The target was a DUF1918 domain-containing protein from Actinomycetes.

Target sequence: MAAKFRTKDGHTVRFGSTVWGVNRQGPFVLVKPDSAPRGWVHVVSLDGSEVRLHAPQDITLYYLLNRS

Starting nanobody, numbered sequentially: QVQLQESGGGLVQAGGSLRLSCAVSGSFISPVIMGWYRQAPGKQREFVASINQDGVELYRDSVKGRFTISRDNAKNTVYLQMNSLKPEDTAVYYCNALIINLSPSGVSRSYWGQGTQVTVSS

Modelled complex:
């Protein structure tokens, strides 16, 4: 099954979902990395300027489904 | 094979409007991000606008309020409505689409169109 991630605000998201970073960052889309340990994820900014590599727990620590 | 086809470019007077279209063919997966970039002669390509599957929009500051991005998910097509055009908007406009692959071995890819010329005369 496809990987799932838990956001800081308690929602389940998956590859293709849009999330926002804490401190009004984003928006980002979750993308499966080409080469990374299983369960790791890229967050890709909508303008393509930024790609961050994260372990799954980083999604819980730093990303929200609902923009606050 | 995935192909992006831009249309709607042309010559227009300053203050005029154009609507660009970009259709994605060859993918049954809807792109997670579609967007527009532009490149003027002698300059680096720059971001103009993007939109995700949920309709979240992002704009370059210099086009906010003048350009509007939208998408038709049923047609896998993105549009850029360009109003109040200025000579500074003259560039080749490129469509971009990010398509993710959900399979364990699959590769997500960003695809580019060939570009459409927009020329704004004073």
């Amino acid at each position: 099954m496809a990987a799932k991630f838990r956001t800081k605000d308690g929602h389940t998201v998956r590859f293709g979902s849009t999330v926002w970073g804490v401190n009004r960052q984003g928006p980002f889309v979750l993308v499966k990395p080409d080469s990374a340990p299983r369960g790791w994820v890229h967050v890709v900014s909508l303008d393509g300027s930024e790609v961050r590599l994260h372990a799954p727990q980083d999604i819980t620590l730093y990303y929200l489904l609902n923009r606050s | 094979q995935v192909q992006l086809q831009e249309s709607g470019g042309g010559l227009v007077q300053a203050g005029g409007s154009l609507r660009l279209s970009c259709a994605v063919s060859g993918s049954f997966i809807s792109p997670v991000i579609m967007g527009w970039y532009r490149q003027a002669p002698g300059k680096q390509r720059e971001f103009v606008a993007s939109i995700n599957q949920d309709g979240v929009e992002l704009y370059r500051d210099s086009v906010k309020g003048r350009f509007t991005i939208s998408r038709d998910n049923a047609k896998n097509t993105v549009y850029l409505q360009m109003n109040s055009l200025k000579p500074e908007d003259t560039a080749v406009y490129y469509c971009n689409a990010l398509i993710i692959n959900l399979s364990p071995s699959g590769v997500s890819r960003s695809y580019w169109g060939q570009g459409t010329q927009v020329t704004v005369s004073s």

All structures and effects on binding described here came from computation, not from experiments.

## Trial 1: Positions 104 and 107

The nanobody's CDR3 loop received two mutations, P to G at position 104 and V to D at position 107. The pair was predicted to enhance affinity.

P104 had made a backbone hydrogen bond to target K32, whereas G104 had no steady contact. V107 had rested against target D34, while D107 only grazed target K32. Nearby, binder S108 gained a contact with target V31, perhaps because a more flexible loop could settle differently. This variant became the parent sequence.

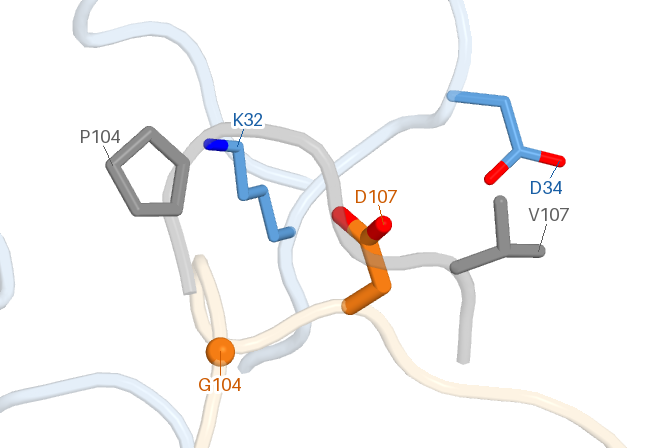
P to G at position 104 and V to D at position 107, with old side chains gray, new ones orange, and target K32 and D34 blue. Each close-up shows one of several predicted models, with close polar atoms joined by dashes; some don't hold up in repeat predictions, and the text doesn't count them.

## Trial 2: Positions 32, 33 and 98

This variant carried V to H at position 32, I to Y at position 33 and L to F at position 98. It was modelled as a far weaker binder than the parent sequence.

Binder V32 had touched target V29, I33 had met target V29 and L46, and L98 had rested on target V44. The variant could not be placed reliably, possibly because the rings crowded this hydrophobic patch.

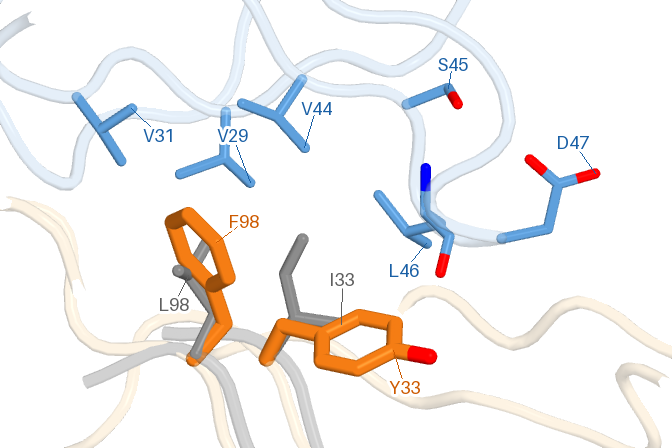
I to Y at position 33 and L to F at position 98, overlaid on the parent pose near target V29, V44 and L46.

## Trial 3: Positions 33 and 53

With I to T at position 33 and Q to N at position 53, predicted binding deteriorated sharply.

No dependable pose emerged. Binder Q53 had only brushed target G16, so the likelier cause was putting a small, polar threonine where isoleucine had covered target V29 and L46.

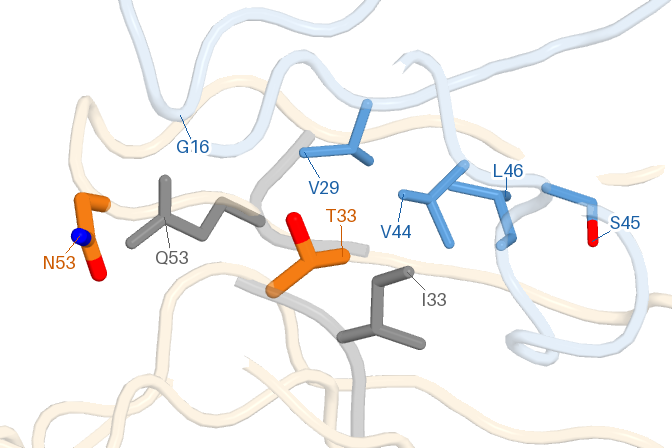
I to T at position 33 and Q to N at position 53, with target G16, V29 and L46.

## Trial 4: Positions 32, 56 and 98

Next came V to F at position 32, V to I at position 56 and L to F at position 98. The computed outcome was strongly negative for binding.

The original residues had contacted target V29, W20 and V44, respectively. All the replacements were hydrophobic, yet the pose became uncertain, suggesting that size and shape also mattered.

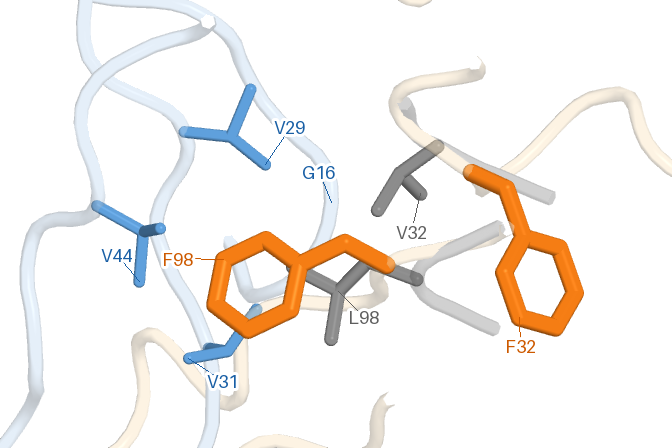
V to F at position 32 and L to F at position 98, overlaid on the parent pose near target V29 and V44.

## Trial 5: Positions 28 and 52

For predicted binding, combining F to G at position 28 with N to D at position 52 was highly detrimental.

Binder F28 had no lasting target contact, but N52 had hydrogen-bonded to target T18. The variant found no convincing pose. Aspartate adds charge and lacks asparagine's hydrogen bond donor, though the glycine might also have loosened CDR1.

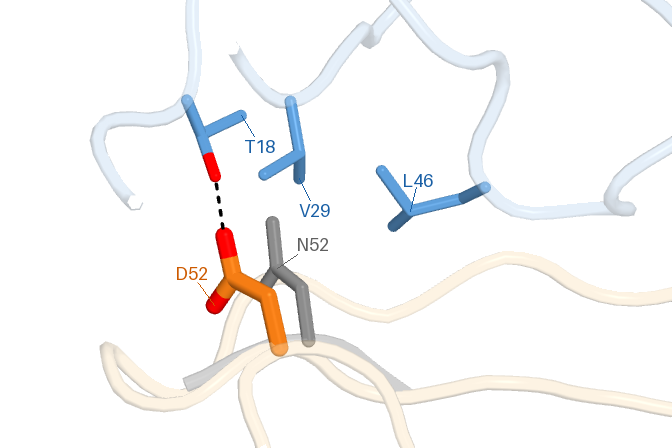
N to D at position 52, with target T18, V29 and L46.

## Trial 6: Position 103

The mutation S to D at position 103 was predicted to enhance affinity.

Neither residue contacted the target steadily, but binder I100 picked up a contact with target V31. The benefit may have been indirect, through the shape of CDR3. D103 joined the parent sequence.

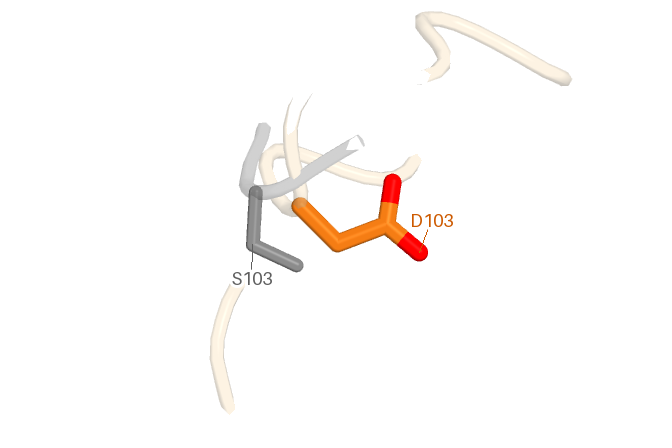
S to D at position 103, with no target residue close enough to draw.

## Trial 7: Position 98

A variant with L to W at position 98 was built from the new parent sequence. It was modelled as a much weaker binder.

L98 had touched target V44. Tryptophan also reached target V31 and V51, while binder I33 gained target V44 and binder S108 hydrogen-bonded to the backbone of target K32. These added contacts did not explain the loss, although the bulky ring may have strained the fit.

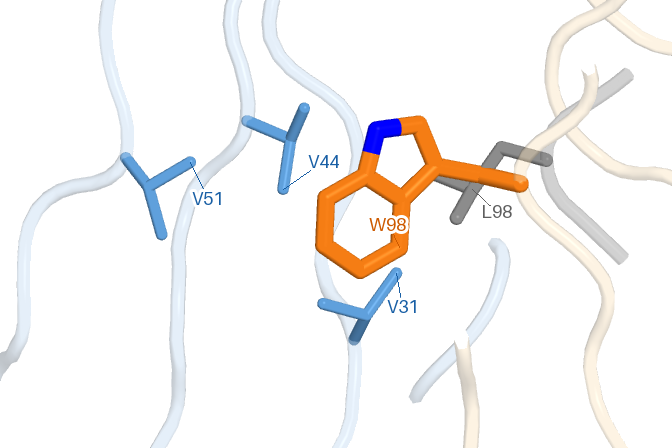
L to W at position 98, with target V31, V44 and V51.

## Trial 8: Positions 56 and 106

With V to F at position 56 and G to L at position 106, predicted binding fell far below that of the parent sequence.

F56 kept valine's contact with target W20 and added P27. L106 leaned on target F15, where glycine had only skimmed target K32. Binder S108 lost target V31, hinting at a shifted CDR3, but the contacts gave no clear reason for so large a drop.

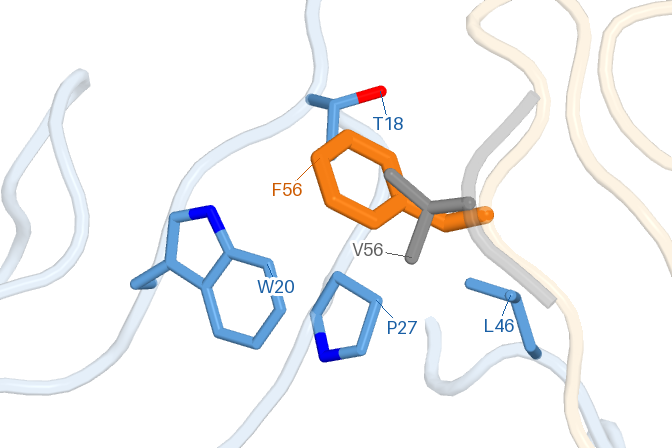
V to F at position 56, with target W20 and P27.

## Trial 9: Positions 52, 98 and 106

This trial combined N to Q at position 52, L to V at position 98 and G to T at position 106. The computed effect on binding was strongly negative.

There was no trustworthy pose. The longer glutamine may have spoiled the hydrogen bond to target T18, the shorter valine may have missed target V44, or threonine may have constrained the loop near target K32.

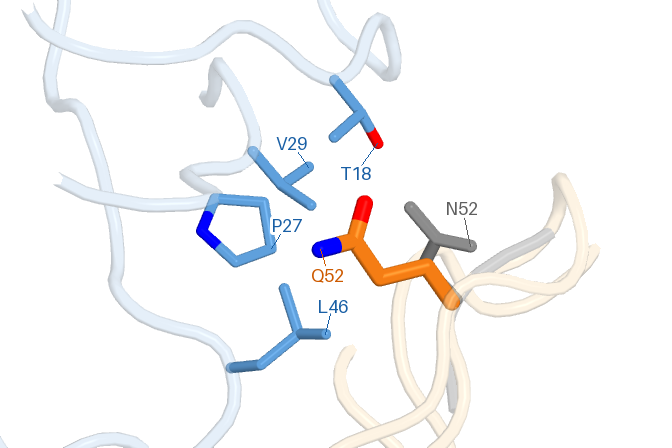
N to Q at position 52, overlaid on the parent pose near target T18 and L46.

## Trial 10: Position 57

As far as predicted binding went, E to T at position 57 was neutral.

Glutamate had made no steady contact and threonine only brushed target L46, consistent with a position at the interface's edge. The parent sequence kept E57.

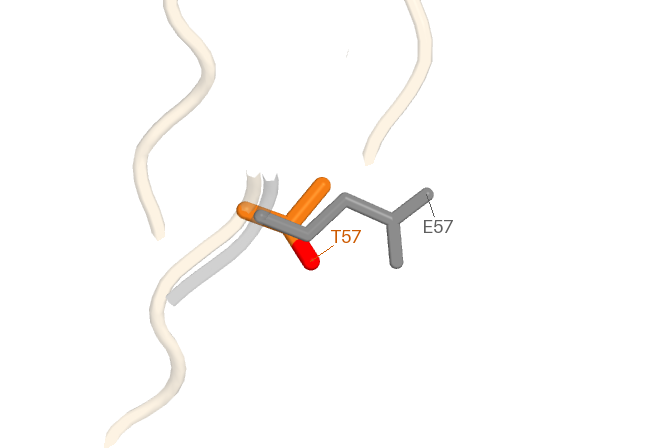
E to T at position 57, with no target residue close enough to draw.

## Trial 11: Positions 58, 107 and 108

Together, L to R at position 58, D to Y at position 107 and S to L at position 108 were predicted to reduce affinity greatly.

In the parent sequence, L58 lay against target L46 and D47, D107 now formed a salt bridge with target K32, and S108 touched target V31. Changing all three left no reliable pose, and the blame could not be assigned.

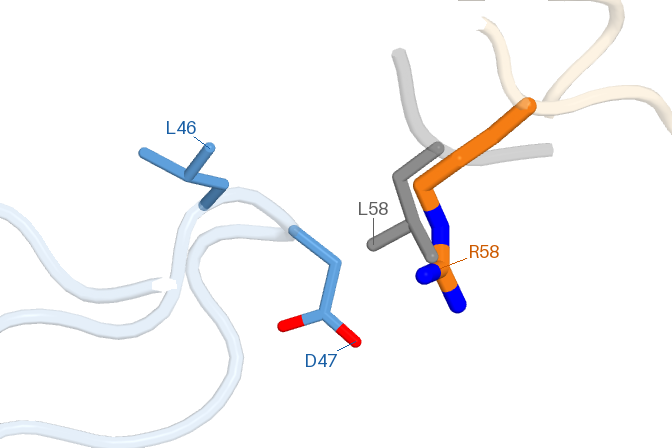
L to R at position 58, with target L46 and D47.

## Trial 12: Positions 106, 107 and 110

The next variant carried G to L at position 106, D to L at position 107 and S to R at position 110. It was modelled as the stronger binder.

L106 settled against target A2 and F15. L107 gave up the salt bridge but lay against target K32, whose long hydrocarbon stem can suit leucine. R110 lightly touched target V44 and G48, where serine had no steady contact. Added nonpolar contact plausibly helped, and all three mutations entered the parent sequence.

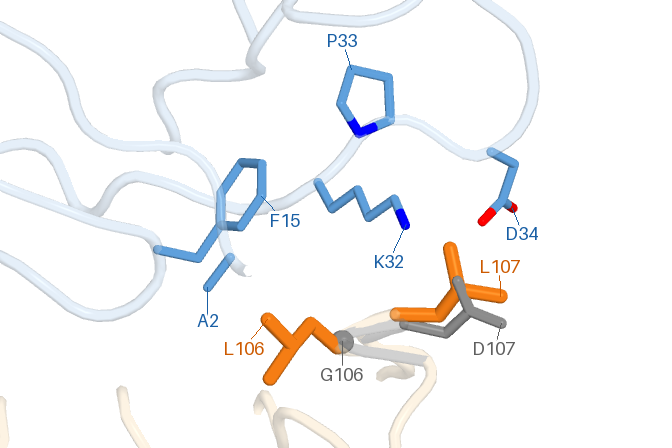
G to L at position 106 and D to L at position 107, with target A2, F15 and K32.

## Trial 13: Position 50

With S to F at position 50, predicted binding deteriorated severely.

Serine had hydrogen-bonded to the backbone of target L46. Phenylalanine's side chain cannot make that bond and needs much more room, which probably explains why no credible pose remained.

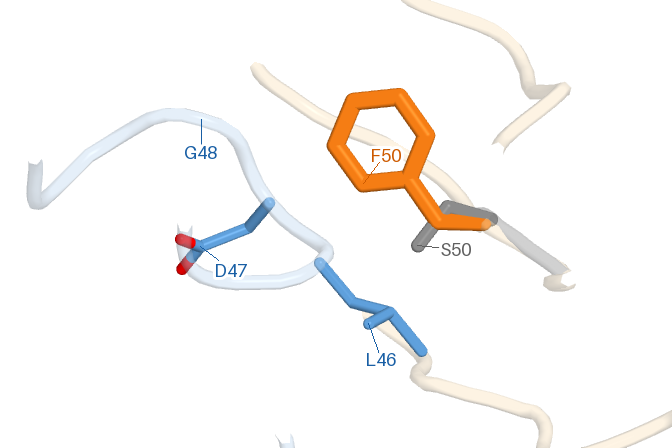
S to F at position 50, overlaid on the parent pose near target L46, D47 and G48.

## Trial 14: Positions 56 and 58

For V to F at position 56 with L to K at position 58, the computed outcome was positive for binding.

Valine had contacted target W20 and L46, whereas F56 spread across T18, W20 and P27. K58 retained leucine's contacts with target L46 and D47, bringing a positive charge near the acid. Binder D54 also gained a hydrogen bond to target T18.

F56 had been part of the losing pair in trial 8, so the accompanying residues apparently mattered. Both mutations were carried forward.

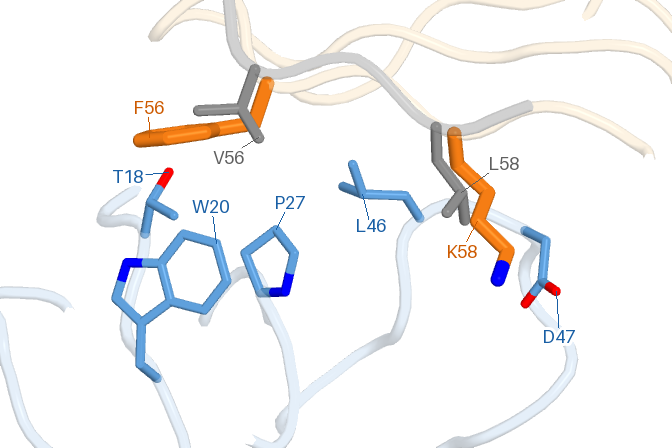
V to F at position 56 and L to K at position 58, with target T18, W20, P27, L46 and D47.

## Trial 15: Positions 56 and 57

For predicted binding, F to Y at position 56 with E to M at position 57 was neutral.

Tyrosine covered the same target T18, W20 and P27, suggesting that either ring fitted. Methionine, like glutamate, only grazed target L46. The parent sequence stayed unchanged.

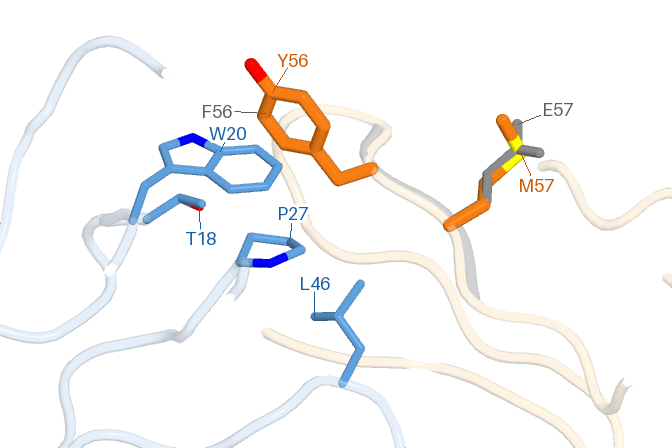
F to Y at position 56 and E to M at position 57, with target T18, W20, P27 and L46.

## Trial 16: Position 106

The reversion L to G at position 106 was predicted to leave affinity about the same.

Leucine's packing against target A2 and F15 gave way to glancing contacts with F15 and K32, and binder S105 lost its backbone hydrogen bond to target K32. In possible compensation, binder V32, L98 and L107 gained target G16, V31 and D34, respectively. L106 therefore looked dispensable, although the parent sequence kept it.

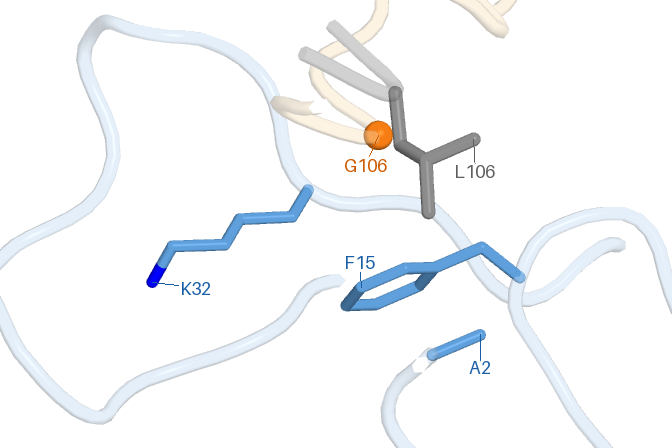
L to G at position 106, with target A2, F15 and K32.

## What this target wants

The best design came from trial 14, with a confidently modelled interface and far better predicted binding than the start.

Final sequence: QVQLQESGGGLVQAGGSLRLSCAVSGSFISPVIMGWYRQAPGKQREFVASINQDGFEKYRDSVKGRFTISRDNAKNTVYLQMNSLKPEDTAVYYCNALIINLDGSLLSRRYWGQGTQVTVSS

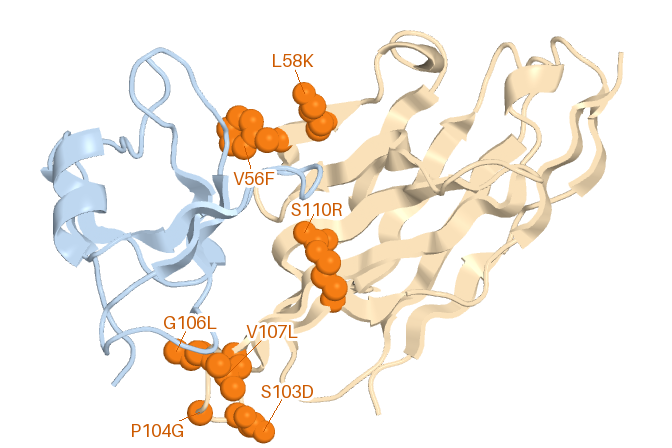
The final complex, with the target pale blue, the binder pale orange and side chains that differ from the start as orange spheres.

The predictions favored keeping the binder's aliphatic V32, I33, L98 and I100 against the hydrophobic patch around target V29, V31, V44 and L46. They also favored compact hydrogen-bonding residues: S50 for the backbone of target L46, and N52 and D54 for target T18. Framework Y37 and F47, never mutated, contacted target D47.

The improved designs acquired an aromatic ring at position 56 over target W20 and P27, lysine at 58 beside target D47, and leucine at 107 along target K32. They also carried D103, G104, L106 and R110, though only D103 showed a benefit on its own. Positions 57 and 106 tolerated some change.

The clearest things to avoid were phenylalanine at position 50 and tryptophan at 98. Combinations that altered positions 32, 33 or 52 also fared badly, so the predictions favored preserving that core and tuning the residues around it.